The surface covered by this nanobody lies on a response regulator transcription factor from Pseudomonadota. It combines a short strand bearing an aspartate, neighboring helices with exposed nonpolar side chains, and loops whose backbone is open to hydrogen bonding.

Target sequence: MKSAPEQTVFVVDDDDAVRDSIQELVESVGLQAEGYASAFAFLDSFQPWHSGCLVLDVRMAAMSGLALQERLNELGFKIPVIVLTGHGDVPMAVQAMKAGAVDFIQKPYRDQALLDSINAALVLDAAVRRSSSAAESLEHQLATLTEREREVLNQTLTGSTSKEIARELSVSPRTVEAHRQNLLRKLGIATVKELMLQLAPQVRDR

Starting nanobody: EVQLVESGGGLVQAGGSLRLSCVASGITSILYNMAWYRQPPGNERDWVATIGITTTVYADSVKGRFTVSRDNAKNTLYLQMNSLEPEDTATYYCWDYYNDIWGQGTLVTVSS

Structure prediction before any mutation:
């Protein structure tokens, strides 16, 4: 239930030899790879829950790698993109970087350089997906707070002490401390300092 | 949420150097595919440079004079600007592609 999704290195290149070579390299180090001969074939297969990275040739017939990248951006897919380029295609690689590619690699490439870029892209993808999942978990945790716990939370986020909160809510400081301990437990946060660091901007806006 | 804060701008004479910093804070500290842009007075923002995993790319107007680097331990992106010219006068911004977040900018003025 909590394991990261299995990652795949997606390879899109209309050159069969290059595509097969990259897939073989990726698989030789124990990673999963899927190859596609065109941007359209990739788009037909790719789903929002797929995780990993995309190794993408810039110059392809029908739909270029730059056009594919722009399409992914329009669809809101944040999969990291590594762009491959041949000689003479550097301006297109620069455009891909400006559009959000995380790296570009000129062919012919050194195997280890491509693997280093792929591994870093996979780390990036996992970190981004974990951050999104953590935000959803916090929202659910906030929904479990009682009305009193939320009142104490809101006052705590403004910097109020337990005594000040007790006065505002017409309860004892002991009662405020109990609510504070309960809300920290429900949010999985150990200290008021940590609570302030994680929540002050988010809760105040909501 | 990532927040970006630029610093290091100021007044410098032509031929001089400045180093700008962009400090990132928030939930994620991954500084892949960050960019520097600049906005000259009365003009639109221009792309300056983008840093990727293994490669950095620069606008032609700054190649050889500007260098981008990053320090992941400090969550900081740097722009080293050498051999500054009056045409480099602008407000400089850093930009995070994945979060679509801009900094507030730091003003660089290059005088003759």
């Amino acid at each position: 239930m909590k394991s990261a999704p299995e990652q795949t290195v997606f390879v899109v290149d209309d050159d069969d030899a290059v595509r097969d070579s990259i897939q073989e390299l990726v698989e030789s180090v124990g990673l999963q790879a899927e190859g596609y001969a065109s941007a359209f074939a990739f788009l037909d297969s790719f789903q929002p829950w797929h995780s990993g990275c995309l190794v993408l040739d810039v110059r392809m017939a029908a739909m270029s790698g730059l056009a594919l990248q722009e399409r992914l951006n329009e669809l809101g897919f944040k999969i990291p993109v590594i762009v491959l380029t041949g000689h003479g295609d550097v301006p297109m690689a620069v455009q891909a970087m400006k559009a959000g590619a995380v790296d570009f690699i000129q062919k012919p490439y050194r195997d280890q350089a491509l693997l280093d870029s792929i591994n870093a892209a996979l780390v990036l993808d996992a970190a981004v997906r974990r951050s999104s999942s953590a935000a959803e978990s916090l929202e659910h945790q906030l929904a479990t707070l009682t009305e009193r716990e939320r009142e104490v939370l809101n006052q705590t986020l403004t910097g109020s002490t337990s005594k000040e909160i007790a006065r505002e809510l017409s309860v004892s400081p002991r009662t405020v401390e109990a609510h504070r301990q309960n809300l920290l437990r429900k949010l999985g946060i150990a200290t008021v300092k940590e609570l302030m660091l994680q929540l002050a901007p988010q809760v105040r806006d909501r | 949420e990532v927040q970006l804060v630029e610093s290091g701008g100021g007044l410098v004479q032509a031929g001089g150097s400045l180093r700008l910093s962009c400090v990132a804070s928030g939930i994620t500290s991954i500084l892949y595919n960050m960019a520097w842009y600049r906005q000259p007075p009365g003009n639109e923002r221009d792309w300056v440079a983008t840093i990727g995993i293994t490669t950095t790319v620069y606008a032609d107007s700054v190649k050889g004079r500007f260098t981008v680097s990053r320090d992941n331990a400090k969550n900081t992106l740097y722009l080293q600007m050498n051999s500054l010219e009056p045409e480099d006068t602008a407000t400089y911004y850093c930009w995070d592609y994945y979060n679509d977040i801009w900094g507030q900018g730091t003003l660089v003025t290059v005088s003759s």

Numbering runs sequentially along each chain, without an antibody scheme. Of the nanobody's three binding loops, CDR2 starts out against the target's V102 to F104, CDR1 near its G100 and L124, and CDR3 near its N73 and K78. Each variant is built on the parent sequence, meaning the best design so far. All structures and outcomes here are computational predictions, judged at the interface rather than measured.

Q: What does I30K + T54V, in CDR1 and CDR2, do?

A: It is predicted to bind more weakly. Lysine gives up isoleucine's contact with target L124 and A127, and valine lacks the hydroxyl that bonds to target D103. The nanobody also moves. Either loss could matter, and neither replacement is kept.

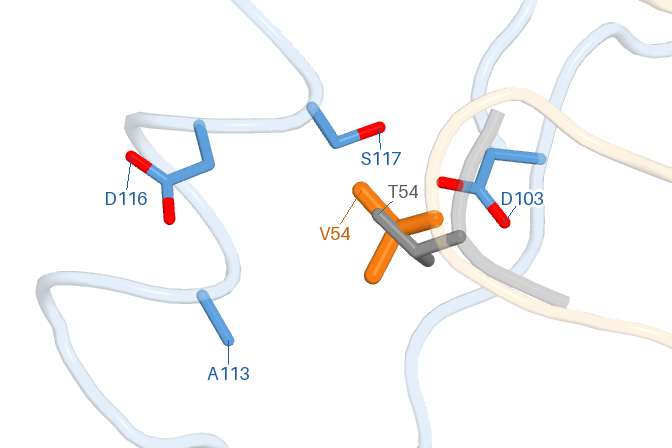
T54V is shown with target D103, D116 and S117, the old side chain in gray, the new in orange and target residues in blue. Throughout, dashed lines are the polar contacts of just the one model drawn; the text goes by what most predictions agree on, which may be fewer bonds.

Q: How does I27L + Y32E + T55L, in the same two loops, fare?

A: Predicted binding is about the same, so the parent sequence stays. L27 reaches target S131 and A134, while E32 still meets target L124. L55 loses threonine's hydrogen bonds to target D103 and F104 but rests against M97 and F104. Gains and losses may cancel.

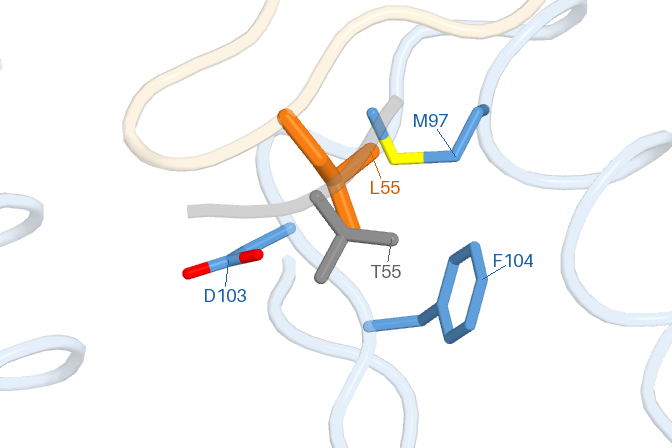
T55L is shown with target M97, D103 and F104.

Q: What if Y32S + Y97L replaces a tyrosine in both CDR1 and CDR3?

A: This variant is expected to bind more weakly and is dropped. The short serine only grazes target L124, and leucine loses tyrosine's hydrogen bonds to target N73 and the A99 backbone. Lost reach and lost polarity are both plausible causes.

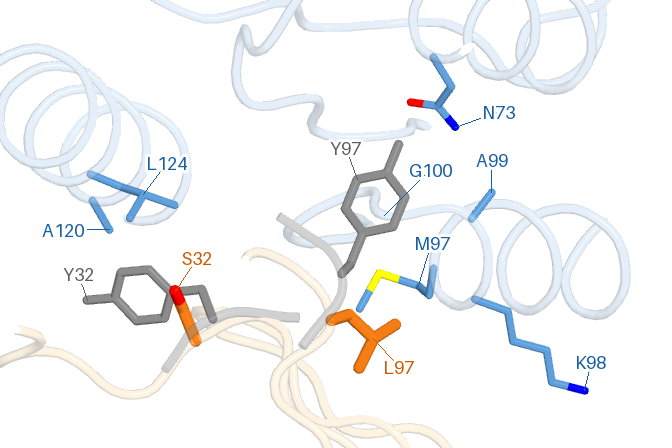
Y97L and Y32S appear with target N73, A99 and L124.

Q: Does D100N, which removes a charge from CDR3, matter?

A: Predicted binding is essentially unchanged. Neither side chain holds a lasting contact with the target, and the parent sequence is retained.

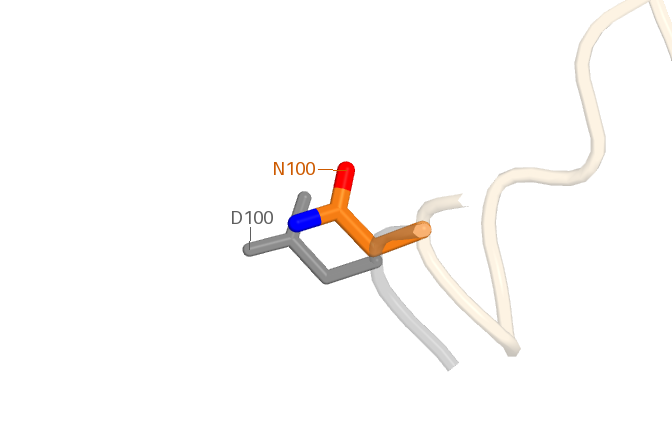
D100N is shown with no target residue near enough to draw.

Q: What comes of T54N + Y97I + Y98F, across CDR2 and CDR3?

A: The prediction is weaker binding, so none is adopted. Position 54 loses its side-chain bond to target D103, position 97 its bonds to target N73 and A99, and position 98 leaves target K78 and L124 for G100. With the whole nanobody displaced, no single replacement can be blamed.

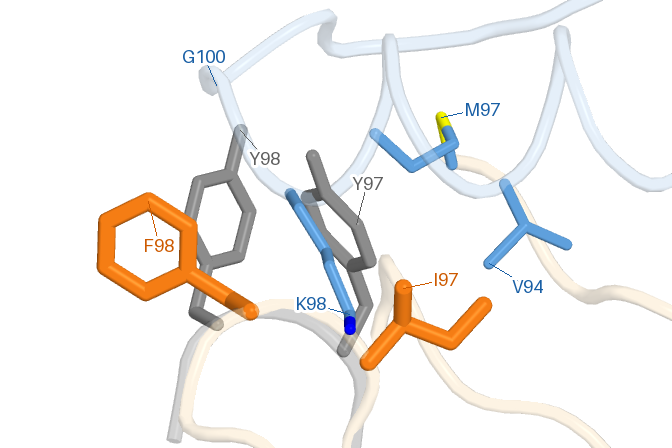
Y98F and Y97I appear with target M97, K98 and G100, the old binder overlaid on the new pose.

Q: How about I30N + G52N, putting asparagines in CDR1 and CDR2?

A: It is predicted to bind far more weakly and is discarded. No reliable placement emerges, so new contacts cannot be read. G52 lies close to target M97, V102 and D103, where a side chain may not fit, though losing the nonpolar I30 could contribute.

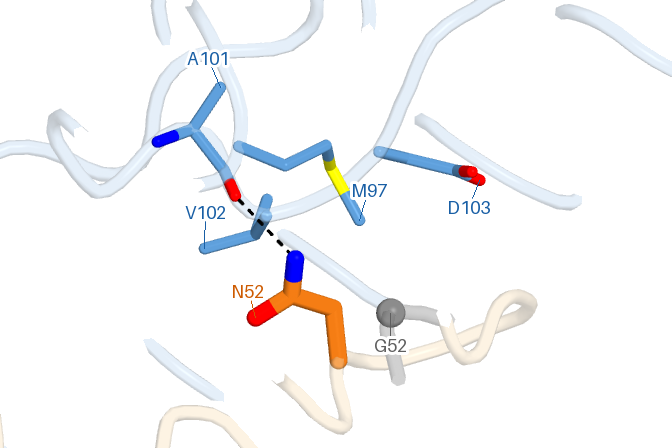
G52N is shown with target M97, V102 and D103.

Q: What does Y98M do by itself in CDR3?

A: It is predicted to bind more tightly and becomes the parent sequence. Methionine only brushes target G100, giving up tyrosine's contacts with K78 and L124, so local contacts do not explain the gain. The nanobody resettles, bringing its W47 and V57 against target V90 and its W95 against target K98, which may be the benefit.

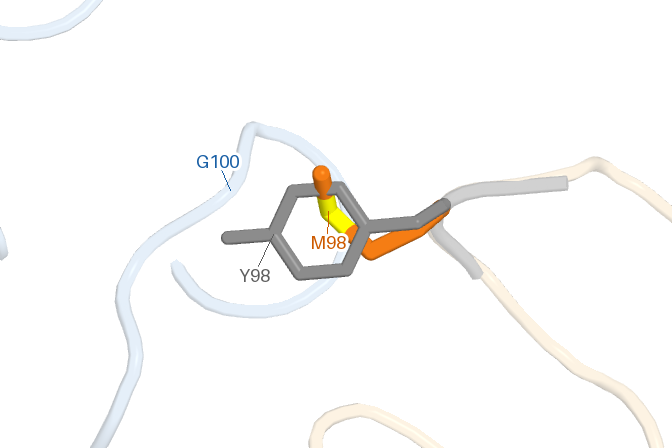
Y98M appears with target G100, the old binder overlaid on the new pose.

Q: What follows from Y32R + N33D + I53H, in CDR1 and CDR2?

A: Much weaker binding is predicted, with no trustworthy arrangement, and the variant is dropped. In the parent sequence, Y32 and I53 cover target V102, and N33 bonds to the target's M97 backbone. Charged or polar groups probably suit that nonpolar patch poorly, and aspartate lacks asparagine's side-chain hydrogen-bond donor.

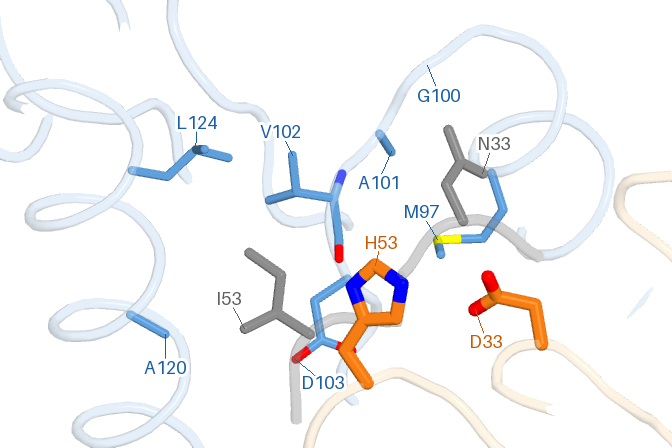
I53H and N33D appear with target M97, V102, D103 and A120.

Q: And N33S + Y97W, shrinking a CDR1 residue while enlarging one in CDR3?

A: This pair is modelled to bind more weakly and is not kept. As the nanobody moves, position 33 trades its bond to the target's M97 backbone for one to G100. Tryptophan leaves target M97 and K98 and bonds to K78 and A99. These gains may not repay lost contacts with target V90.

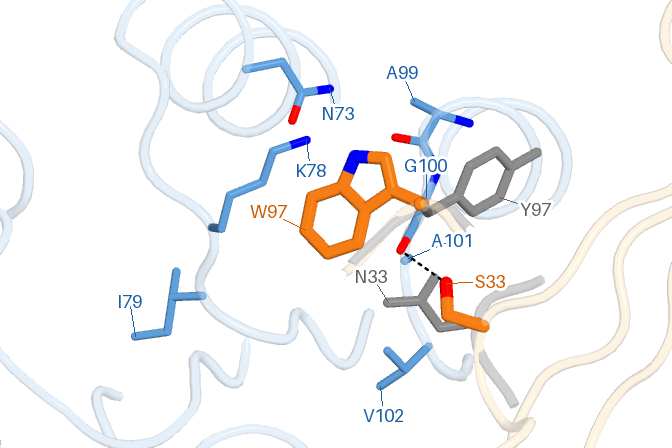
Y97W and N33S appear with target K78, A99 and G100, the old binder overlaid on the new pose.

Q: What is the effect of N33M + I53N, in CDR1 and CDR2?

A: It is predicted to bind far more weakly, cannot be placed with confidence, and is set aside. Methionine cannot supply N33's hydrogen bond to the target backbone, while asparagine puts a polar amide where I53 meets target V102 and A120. Either mismatch could be responsible.

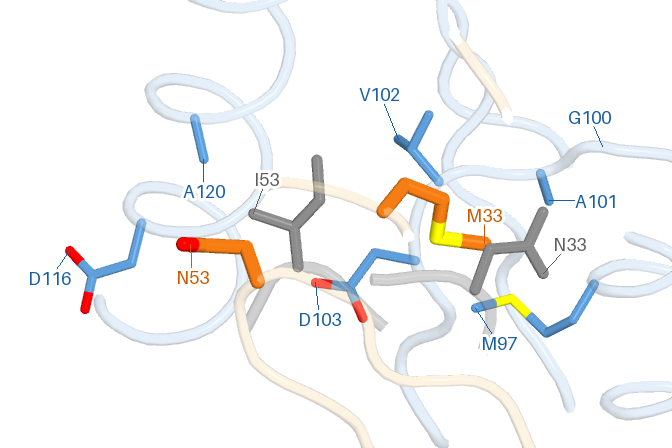
I53N and N33M appear with target M97, V102 and A120.

Q: How does Y32W + T55S, which keeps a ring in CDR1 and a hydroxyl in CDR2, compare?

A: Weaker binding is expected, and the parent sequence stands. Tryptophan still covers target V102 and L124, and serine preserves the bonds to target D103 and F104, so these contacts explain little. Serine has less contact with D103, and elsewhere the nanobody lets go of target V90.

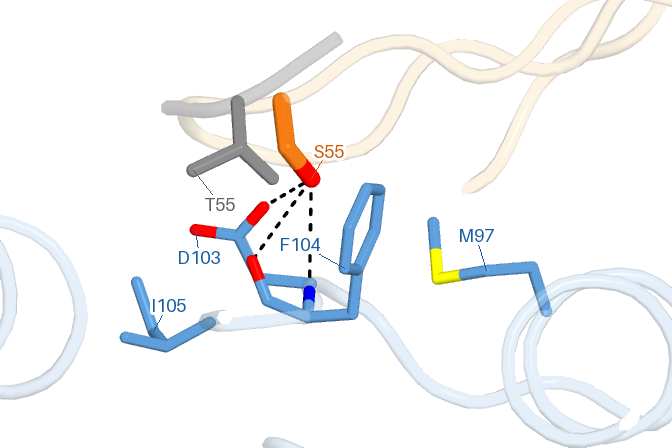
T55S is shown with target M97, D103 and F104.

Q: What does T28W, adding bulk to CDR1, bring?

A: It is predicted to bind more weakly and is left behind. Threonine has no persistent partner, and tryptophan merely skims target A127. The contacts offer no clear reason for the decline.

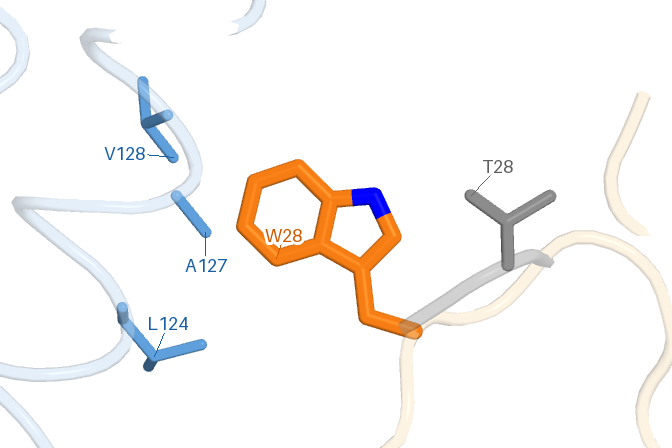
T28W is shown with target L124, A127 and V128.

Q: What happens with Y32F + N33H + T50S, in CDR1 and CDR2?

A: The variant is computed to bind much more weakly and is rejected. The nanobody repositions, with H33 bonding to the target's G100 and A101 backbone instead of M97. F32 leaves target V102 and L124, and S50 scarcely reaches M97, so lost nonpolar contact may outweigh the new bonds.

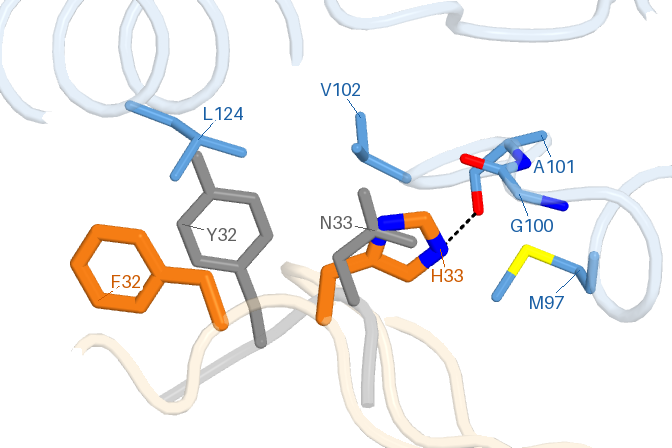
N33H and Y32F appear with target G100, A101, V102 and L124, the old binder overlaid on the new pose.

Q: What does T54V do alone in CDR2?

A: It is predicted to bind more weakly, so threonine stays. Valine has nearly the same shape, with a methyl in place of the hydroxyl. Its backbone still bonds to target D103, but the side-chain bond disappears, and it sits against target D116 and S117. This isolated replacement suggests that the hydroxyl matters.

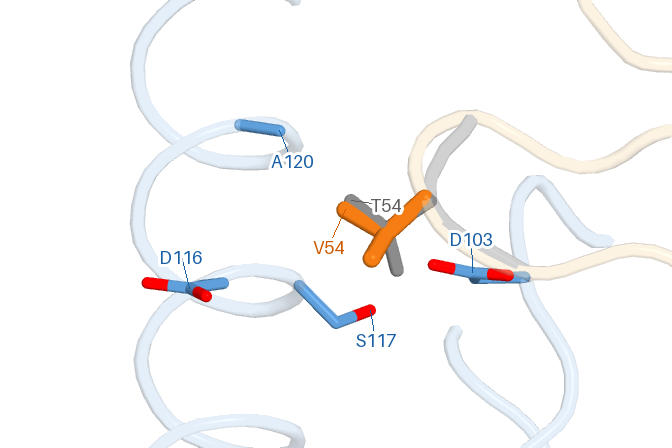
T54V is shown with target D103, D116 and S117.

Q: How does T54S + T55V + D100N, in CDR2 and CDR3, turn out?

A: Tighter binding is predicted, and all three enter the parent sequence. Serine keeps both hydrogen bonds to target D103. V55 gives up threonine's bonds but lies against target M97 and F104, suitable neighbors for a nonpolar group. N100 still has no steady partner. The nanobody also shifts, and the credit cannot be divided.

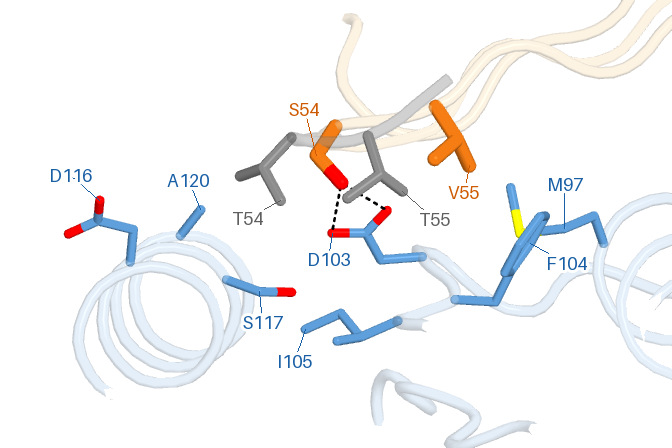
T55V and T54S appear with target M97, D103 and F104.

Q: What about I30P + M98F, in CDR1 and CDR3?

A: This variant is predicted to bind more tightly, and both replacements are kept. Proline settles against target V123 and L124, whereas isoleucine only grazes that helix. M98 by now lies among target K78, P80, L124 and V128; phenylalanine retains these and adds V102. Either may improve the nonpolar fit. F98 also appears in an earlier, weaker-predicted variant, so its surroundings probably matter.

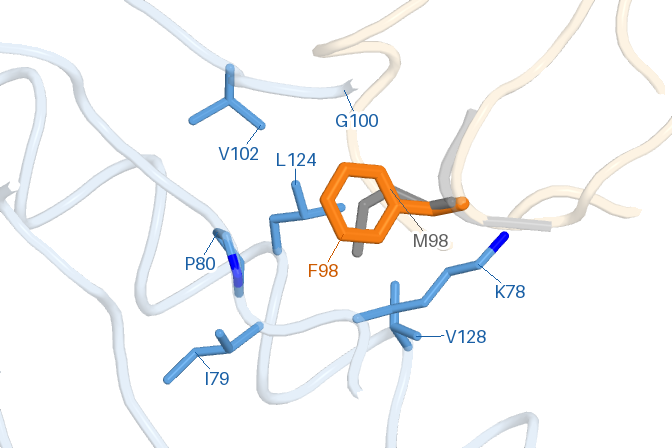
M98F is shown with target K78, P80, V102, L124 and V128.

The best design overall carries I30P + T54S + T55V + Y98F + D100N and is predicted to bind far more tightly than the starting nanobody.

Final sequence: EVQLVESGGGLVQAGGSLRLSCVASGITSPLYNMAWYRQPPGNERDWVATIGISVTVYADSVKGRFTVSRDNAKNTLYLQMNSLEPEDTATYYCWDYFNNIWGQGTLVTVSS

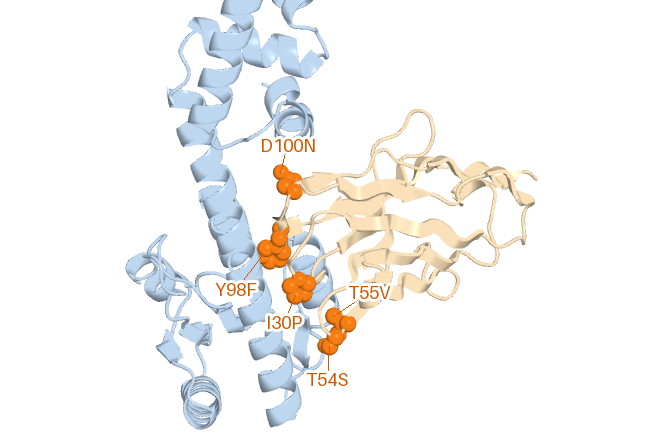
The whole final complex shows the target in pale blue, the binder in pale orange and side chains that differ from the start as orange spheres.

The predictions favor a binder that holds the target's strand and adjoining loop with hydrogen bonds and surrounds them with nonpolar contact. In CDR2, that means a hydrophobic I53 whose backbone pairs with target V102, and a small hydroxyl side chain at 54 for target D103. Position 55 can be nonpolar, joining T50 and V57 around target M97, while framework W47 meets target K98.

In CDR1, the favored set is proline at 30 and tyrosine at 32 against the helix bearing target L124, with asparagine at 33 bonding to the target backbone around G100. In CDR3, it is tyrosine at 97 to reach target N73, and a hydrophobic residue at 98, such as phenylalanine, for the patch between target P80 and V128.

The predictions argue against valine at binder position 54 and tryptophan at 28. They also discourage replacing the binder's G52, N33 or Y97, or making positions 30 and 53 polar, although that evidence comes only from combined replacements.